Design review of a minibinder against a Pseudomonas protein

The target was the N-acetyltransferase ESCO zinc-finger domain-containing protein from Pseudomonas.

Target sequence: MQITSIHIKQVKRLAKQLESIYPTLKMGQRLDKAATQYLGIRNYHEVHCLYDKWVMLHVHPSEDADRVSKCAYCEFIFAPDIKENLQSHRKIHEQFHEACVSLGYQPGNYVRRELMKRDGREQAESGQSVEIRVEGVLILLRGWFDRSLADAIHGKYWRKHPTFEAYVAMIQDTVGSSYHDLQRILKERYGYLPCVIQAGNSYWYPEHD

Starting binder: MIDLSPIIDAVTGSSIDDFVPFFRAMMANGPFSSSKSSFRLISEALSDSSDDDRRQHIKDLFIRLLRRLARRR

In silico complex, binder last:
Amino acid sequence: MQITSIHIKQVKRLAKQLESIYPTLKMGQRLDKAATQYLGIRNYHEVHCLYDKWVMLHVHPSEDADRVSKCAYCEFIFAPDIKENLQSHRKIHEQFHEACVSLGYQPGNYVRRELMKRDGREQAESGQSVEIRVEGVLILLRGWFDRSLADAIHGKYWRKHPTFEAYVAMIQDTVGSSYHDLQRILKERYGYLPCVIQAGNSYWYPEHD
Amino acid sequence: MIDLSPIIDAVTGSSIDDFVPFFRAMMANGPFSSSKSSFRLISEALSDSSDDDRRQHIKDLFIRLLRRLARRR
């Protein structure tokens, strides 16, 4: 179980409710009981330690004295010696985790997306059959889709983001500029939704409200 | 040693639309190695950020990085 700020808030709420049952216990003692009763965790300090460990698990220390860090999970970059940056990372990390759990899908990170784009392009350009080349384009488009979805998670509109199949239909004009001979096959298989994603752009945005 | 004050001033005064091409020019032609991990991370984040709030956050990190480098001289 991943400990999030929601769990910490609920431990605090239970600790406040326990005051009527244990009126002689101080708040720290009630927090420890609440941590055990709600989460099965030894005490409140350990709840926070598990939370902090999870938030920082994918943050690699910068070897630079300059101290810009990146979380390999949520991809937020920050200065870890700045309290406001750490707080922002916790919020973004939880937002990213919530989206991935709700979607049942985690977009590939920067390294993964660049590999997909590179490998997909190579296969689309050098494939020995039309089907192998189409598979290459789909791998490339997964890289672009993951980039778009990750951006939508950071922008808090990921619930509206299209499925991969719908995204393929929306990106067809950009595909046609490089792989015109494959565009007819992709339109036949996935449909064609022009003017949704601006030519030369890989990001999907919701309509203005 | 390169005087970073003119660079810091130029970046601080730039709009976010002007910052992106300026940063790319600095990484390509300027005194900074793209192999230094903090500059690489900024470059990666900037290439994948589409909105002005996130780009401003990245710009602020870059300015802070430049100021730290300037202090170590």

All structures and binding outcomes here were computed predictions, not measurements.

With the first replacement, Asp51Leu, the binder was predicted to bind better. This loop aspartate had made no steady contact, whereas leucine lay against target Asp151 and His154, and neighbouring binder Ser50 gained a backbone hydrogen bond to Asp151. Covering that surface and removing a negative charge near an acid probably both helped. The variant became the running best.

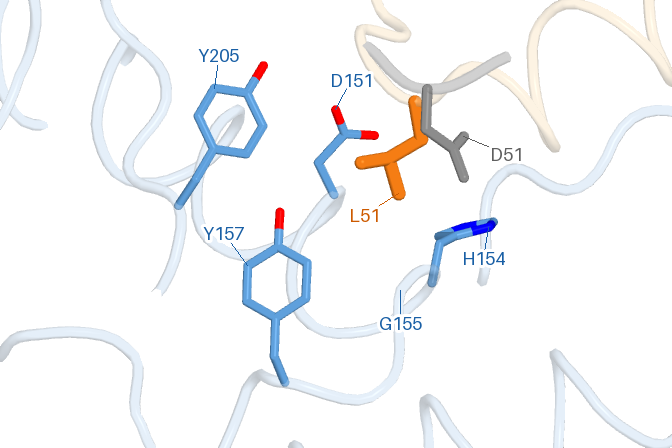
Asp51Leu near target Asp151 and His154, with the old side chain gray, the new one orange and target residues blue. Dashes in these pictures mark polar contacts in a single prediction; the text counts only contacts that most of the models share.

Round two introduced Leu41Val, and the predicted outcome was a large decline. Leu41, in the binder's third helix, had rested against target Val68 and Lys70; the variant could not be placed reliably on the target. Valine may have been too short to reach them, and its branching also suits helices less well. Leucine stayed.

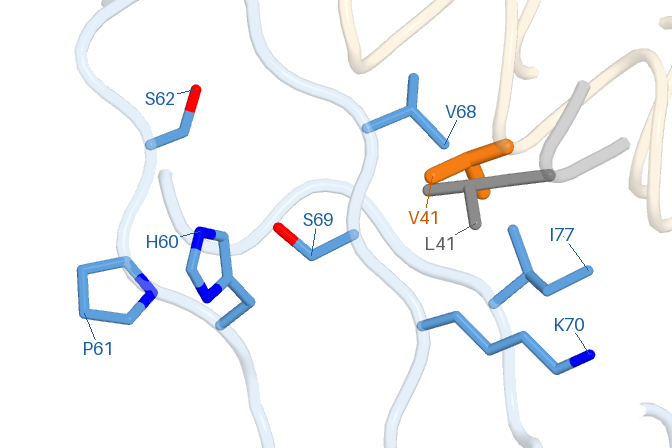
Leu41Val near target Val68, Ser69 and Lys70.

In the Arg54Thr variant, predicted recognition of the target was about equal to that of the running best. Arg54, in the fourth helix, had leaned on target His154, while threonine made no lasting contact. That packing apparently counted for little at this stage. The replacement was not kept.

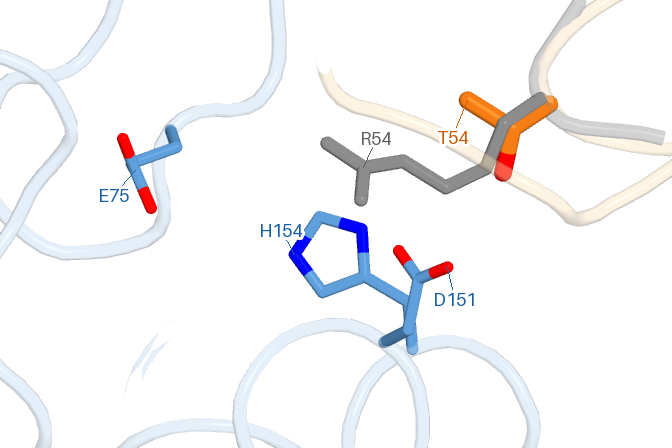
Arg54Thr near target Asp151 and His154.

Round four paired Leu51Asn with Arg54Leu and was predicted to impair binding. Asn51 only grazed target Asp151 and Gly155, giving up the leucine's packing, although Leu54 met target Phe76 and His154. Binder Ser38 also shifted its hydrogen bonding from target Asp64 to Asp66. The loss could not be assigned to either replacement, and both were dropped.

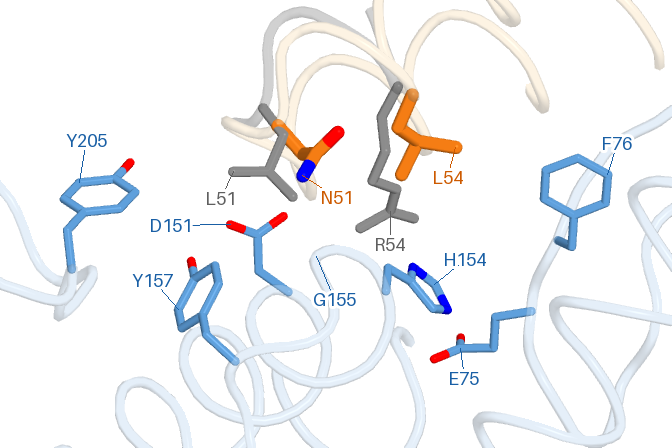
Leu51Asn and Arg54Leu near target Phe76, Asp151 and His154.

For Glu44Val, modelled binding held steady. Valine preserved this third-helix position's contact with target Tyr110 but lost the salt bridge to target Lys70. The bridge seemed dispensable, though a new hydrogen bond from binder Arg54 to the backbone of target Glu75 may have compensated. Glu44 remained.

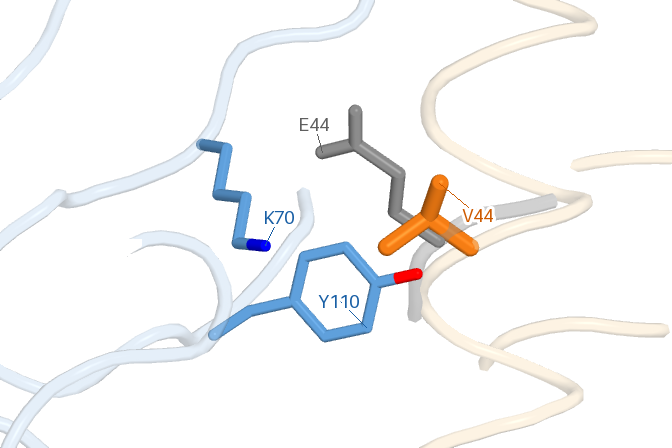
Glu44Val near target Lys70 and Tyr110.

With Leu51Met and Arg54Lys together, predicted binding was worse. Methionine lay against target His154 and Gly155 instead of Asp151 and His154, and binder Ser50 lost its backbone hydrogen bond to Asp151. Lys54 kept the His154 contact and formed a salt bridge with Asp151, which apparently did not offset the other changes. Neither was retained.

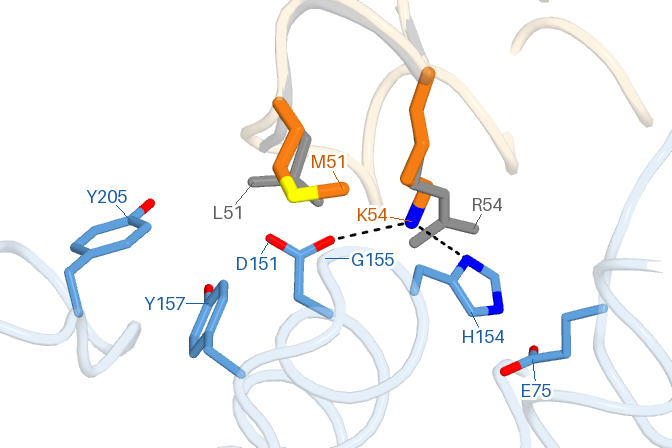
Leu51Met and Arg54Lys near target Asp151, His154 and Gly155.

Round seven combined Ser49Thr and Arg64Leu, and the computed outcome was an improvement. In the binder's loop, Ser49 had only brushed target Asp151 and Tyr203; threonine hydrogen-bonded to the former and, through the backbone, to the latter. In the fourth helix, Leu64 met target Ile82 as arginine had. The new bonds offered a plausible explanation, but neither replacement was tested alone. Both entered the running best, in which binder Arg54 now formed a salt bridge with target Asp151 and a hydrogen bond with His154.

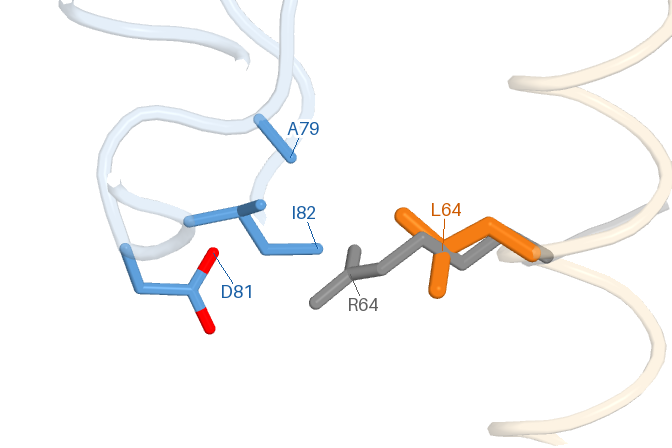
Arg64Leu near target Ala79, Asp81 and Ile82.

In the Lys36Phe and Arg54Lys variant, predicted recognition was far poorer than in the running best. Binder loop position 36 was marginal before and after, skimming target Asp66. Lys54 lost arginine's bonds to target Asp151 and His154 and hardly reached the histidine. That loss was the likelier cause, though the pairing left it unproven. Both were discarded.

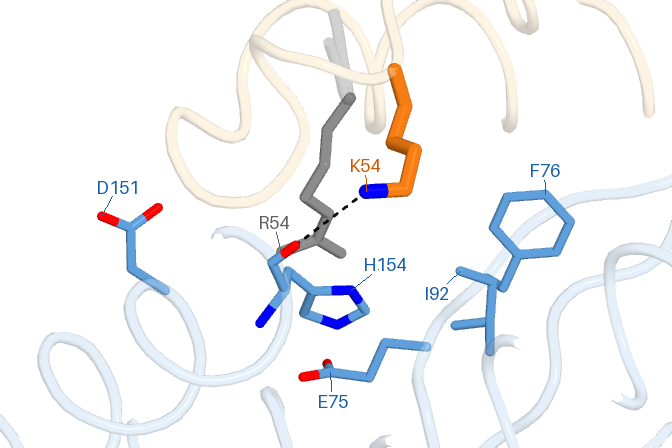
Arg54Lys near target Glu75, Asp151 and His154.

Round nine tested Arg54Leu alone, and binding was predicted to be severely impaired. The variant had no dependable bound arrangement, and leucine could supply neither the salt bridge to target Asp151 nor the hydrogen bond to His154. The contrast with the tolerated threonine suggested that arginine mattered more once it made those bonds, although threonine was not retested. Arg54 stayed.

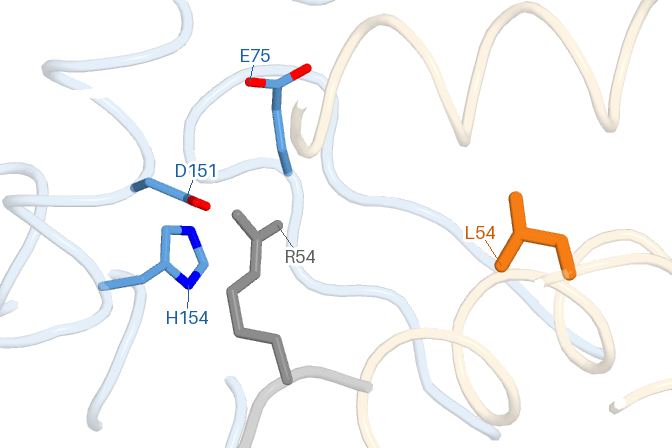
Arg54Leu, laid onto the earlier design's pose, near target Asp151 and His154.

For Ile42Leu with Leu64Asn, predicted binding was essentially unchanged. Leu42, in the third helix, settled against target Ile77, which isoleucine had scarcely reached. Asn64 loosened the contact with target Ile82, while binder Leu61 picked up target Ala79. These shifts were either minor or cancelled out, and the pair was not adopted.

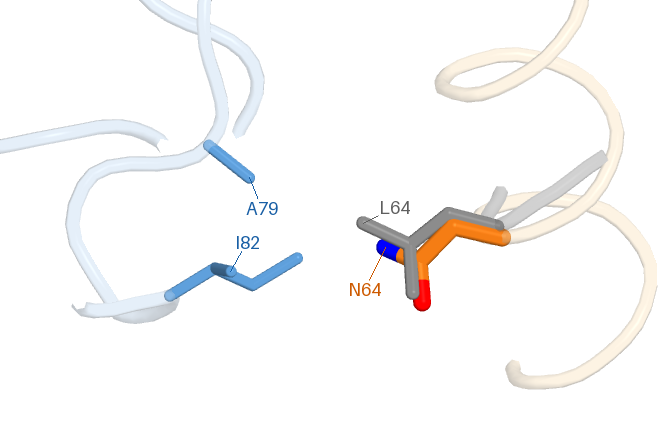
Leu64Asn near target Ala79 and Ile82.

With Ser37Arg, the binder was expected to bind about as well as before. This third-helix serine had sat against target Glu63; arginine instead hydrogen-bonded to the backbone of target Val68. It found no salt bridge despite the acidic target loop nearby, and serine was retained.

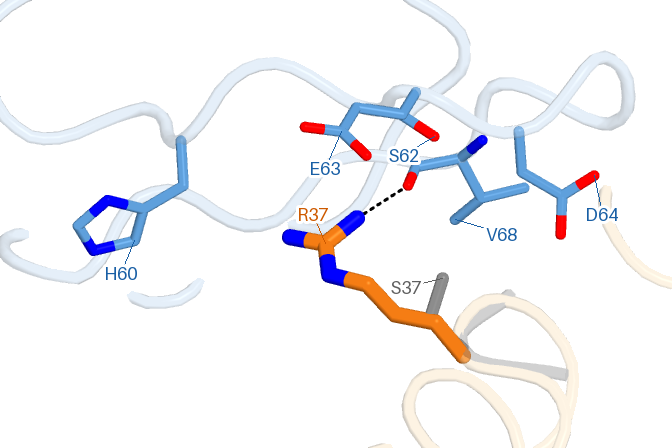
Ser37Arg near target Glu63, Asp64 and Val68.

Round twelve brought Lys59Arg and Leu64Tyr, with no appreciable change in predicted binding. Binder position 59, in the fourth helix, made no steady contact with either side chain. Tyr64 kept target Ile82, reached Ala79 and hydrogen-bonded to Asp81, yet the pair earned no place in the running best.

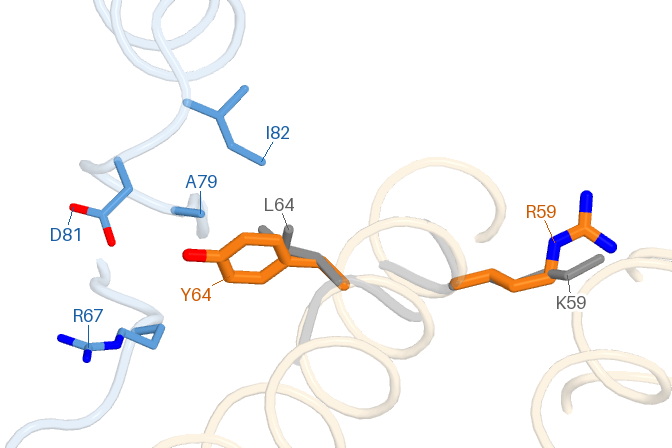
Lys59Arg and Leu64Tyr, with target Ala79, Asp81 and Ile82.

With Leu64Tyr alone, modelled recognition again matched the running best. Tyrosine made the same contacts with target Ala79, Asp81 and Ile82, while binder Leu61 gained target Ala79 and binder Leu41 lost target Ser69. Lys59Arg had therefore probably not been masking a benefit. Leu64 stayed.

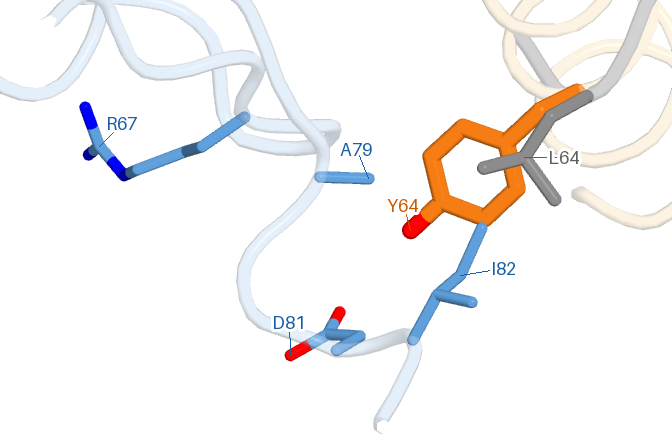
Leu64Tyr near target Ala79, Asp81 and Ile82.

Round fourteen joined Leu51Ile to Leu64Met and gave a binder predicted to be equivalent. Isoleucine held target Asp151 but let go of His154, and methionine lay only loosely against target Val68, Ala79 and Ile82. Full His154 contact from position 51 thus seemed unnecessary, and position 64 again looked permissive. Neither was carried forward.

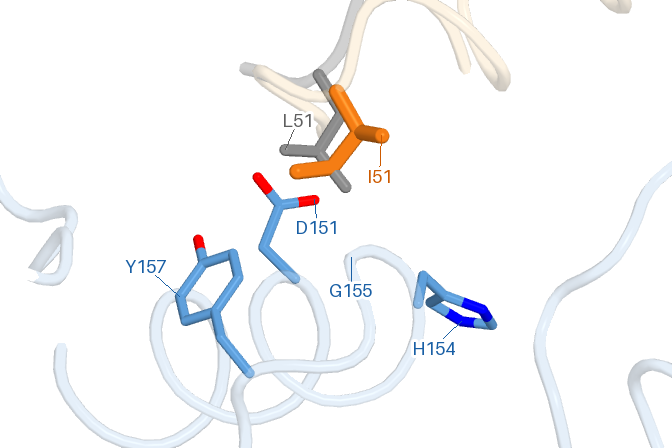
Leu51Ile near target Asp151 and His154.

For Lys36Arg with Asp48Ser, predicted binding was far lower, and no trustworthy complex emerged. Binder Lys36 had only skirted target Asp64 and Asp66. Asp48, in the binder's loop, had formed a salt bridge with target Arg113 and nestled against Tyr110 and Arg147, despite the like charge of nearby Glu75. Losing that acid was the more plausible cause, but position 36 had changed in round eight's large drop too and could not be cleared. Both were rejected.

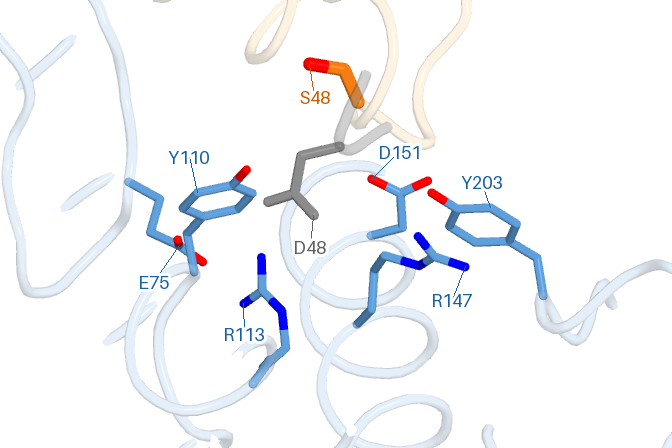
Asp48Ser, laid onto the earlier design's pose, near target Tyr110, Arg113 and Arg147.

With Leu69Gln, the binder ended up with about the same predicted binding. This fourth-helix leucine had made only glancing contact with target Asp66, and glutamine made no steady contact, so there was probably little to lose. It was not kept.

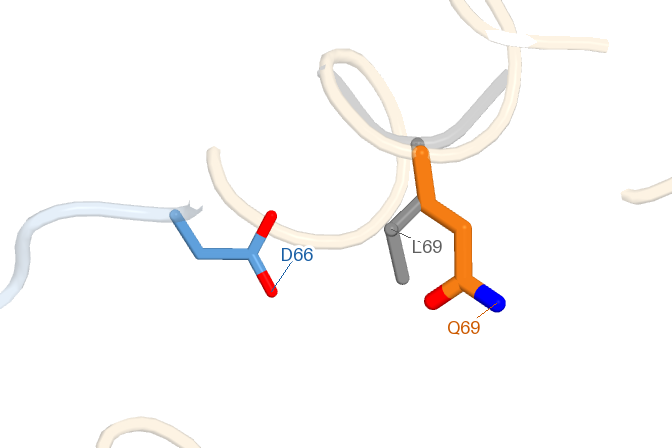
Leu69Gln near target Asp66.

The best design overall was that of round seven, carrying Ser49Thr, Asp51Leu and Arg64Leu. It was predicted to bind better than the start, with a confidently modelled interface.

Final binder: MIDLSPIIDAVTGSSIDDFVPFFRAMMANGPFSSSKSSFRLISEALSDTSLDDRRQHIKDLFILLLRRLARRR

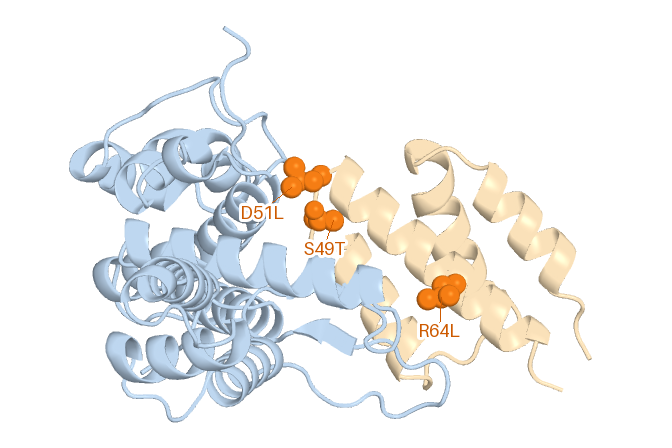
The whole final complex, with the target pale blue, the binder pale orange and side chains that differ from the start as orange spheres.

The predictions favored a binder that closely engaged target Asp151 and His154: hydrogen-bonding Thr49 and Ser50, which also reached target Tyr203 and Tyr205 respectively, an aliphatic residue such as leucine at 51, and arginine at 54. They also favored leucine at binder position 41, against target Ser69 and Lys70, and, less certainly, an acid at 48 facing target Arg113. Binder Ser38, Ala45, His57, Leu61, Leu65 and Arg68 contacted the target between its Asp64 and Asp81, but were never varied.

The changes to avoid, by these predictions, were shortening Leu41 to valine, returning aspartate to 51, and putting leucine or probably lysine at 54. Replacing Lys36 or Asp48 remained suspect on paired evidence only. Binder positions 37, 42, 44, 59, 64 and 69 tolerated the replacements tried, but added contacts among them brought no predicted gain.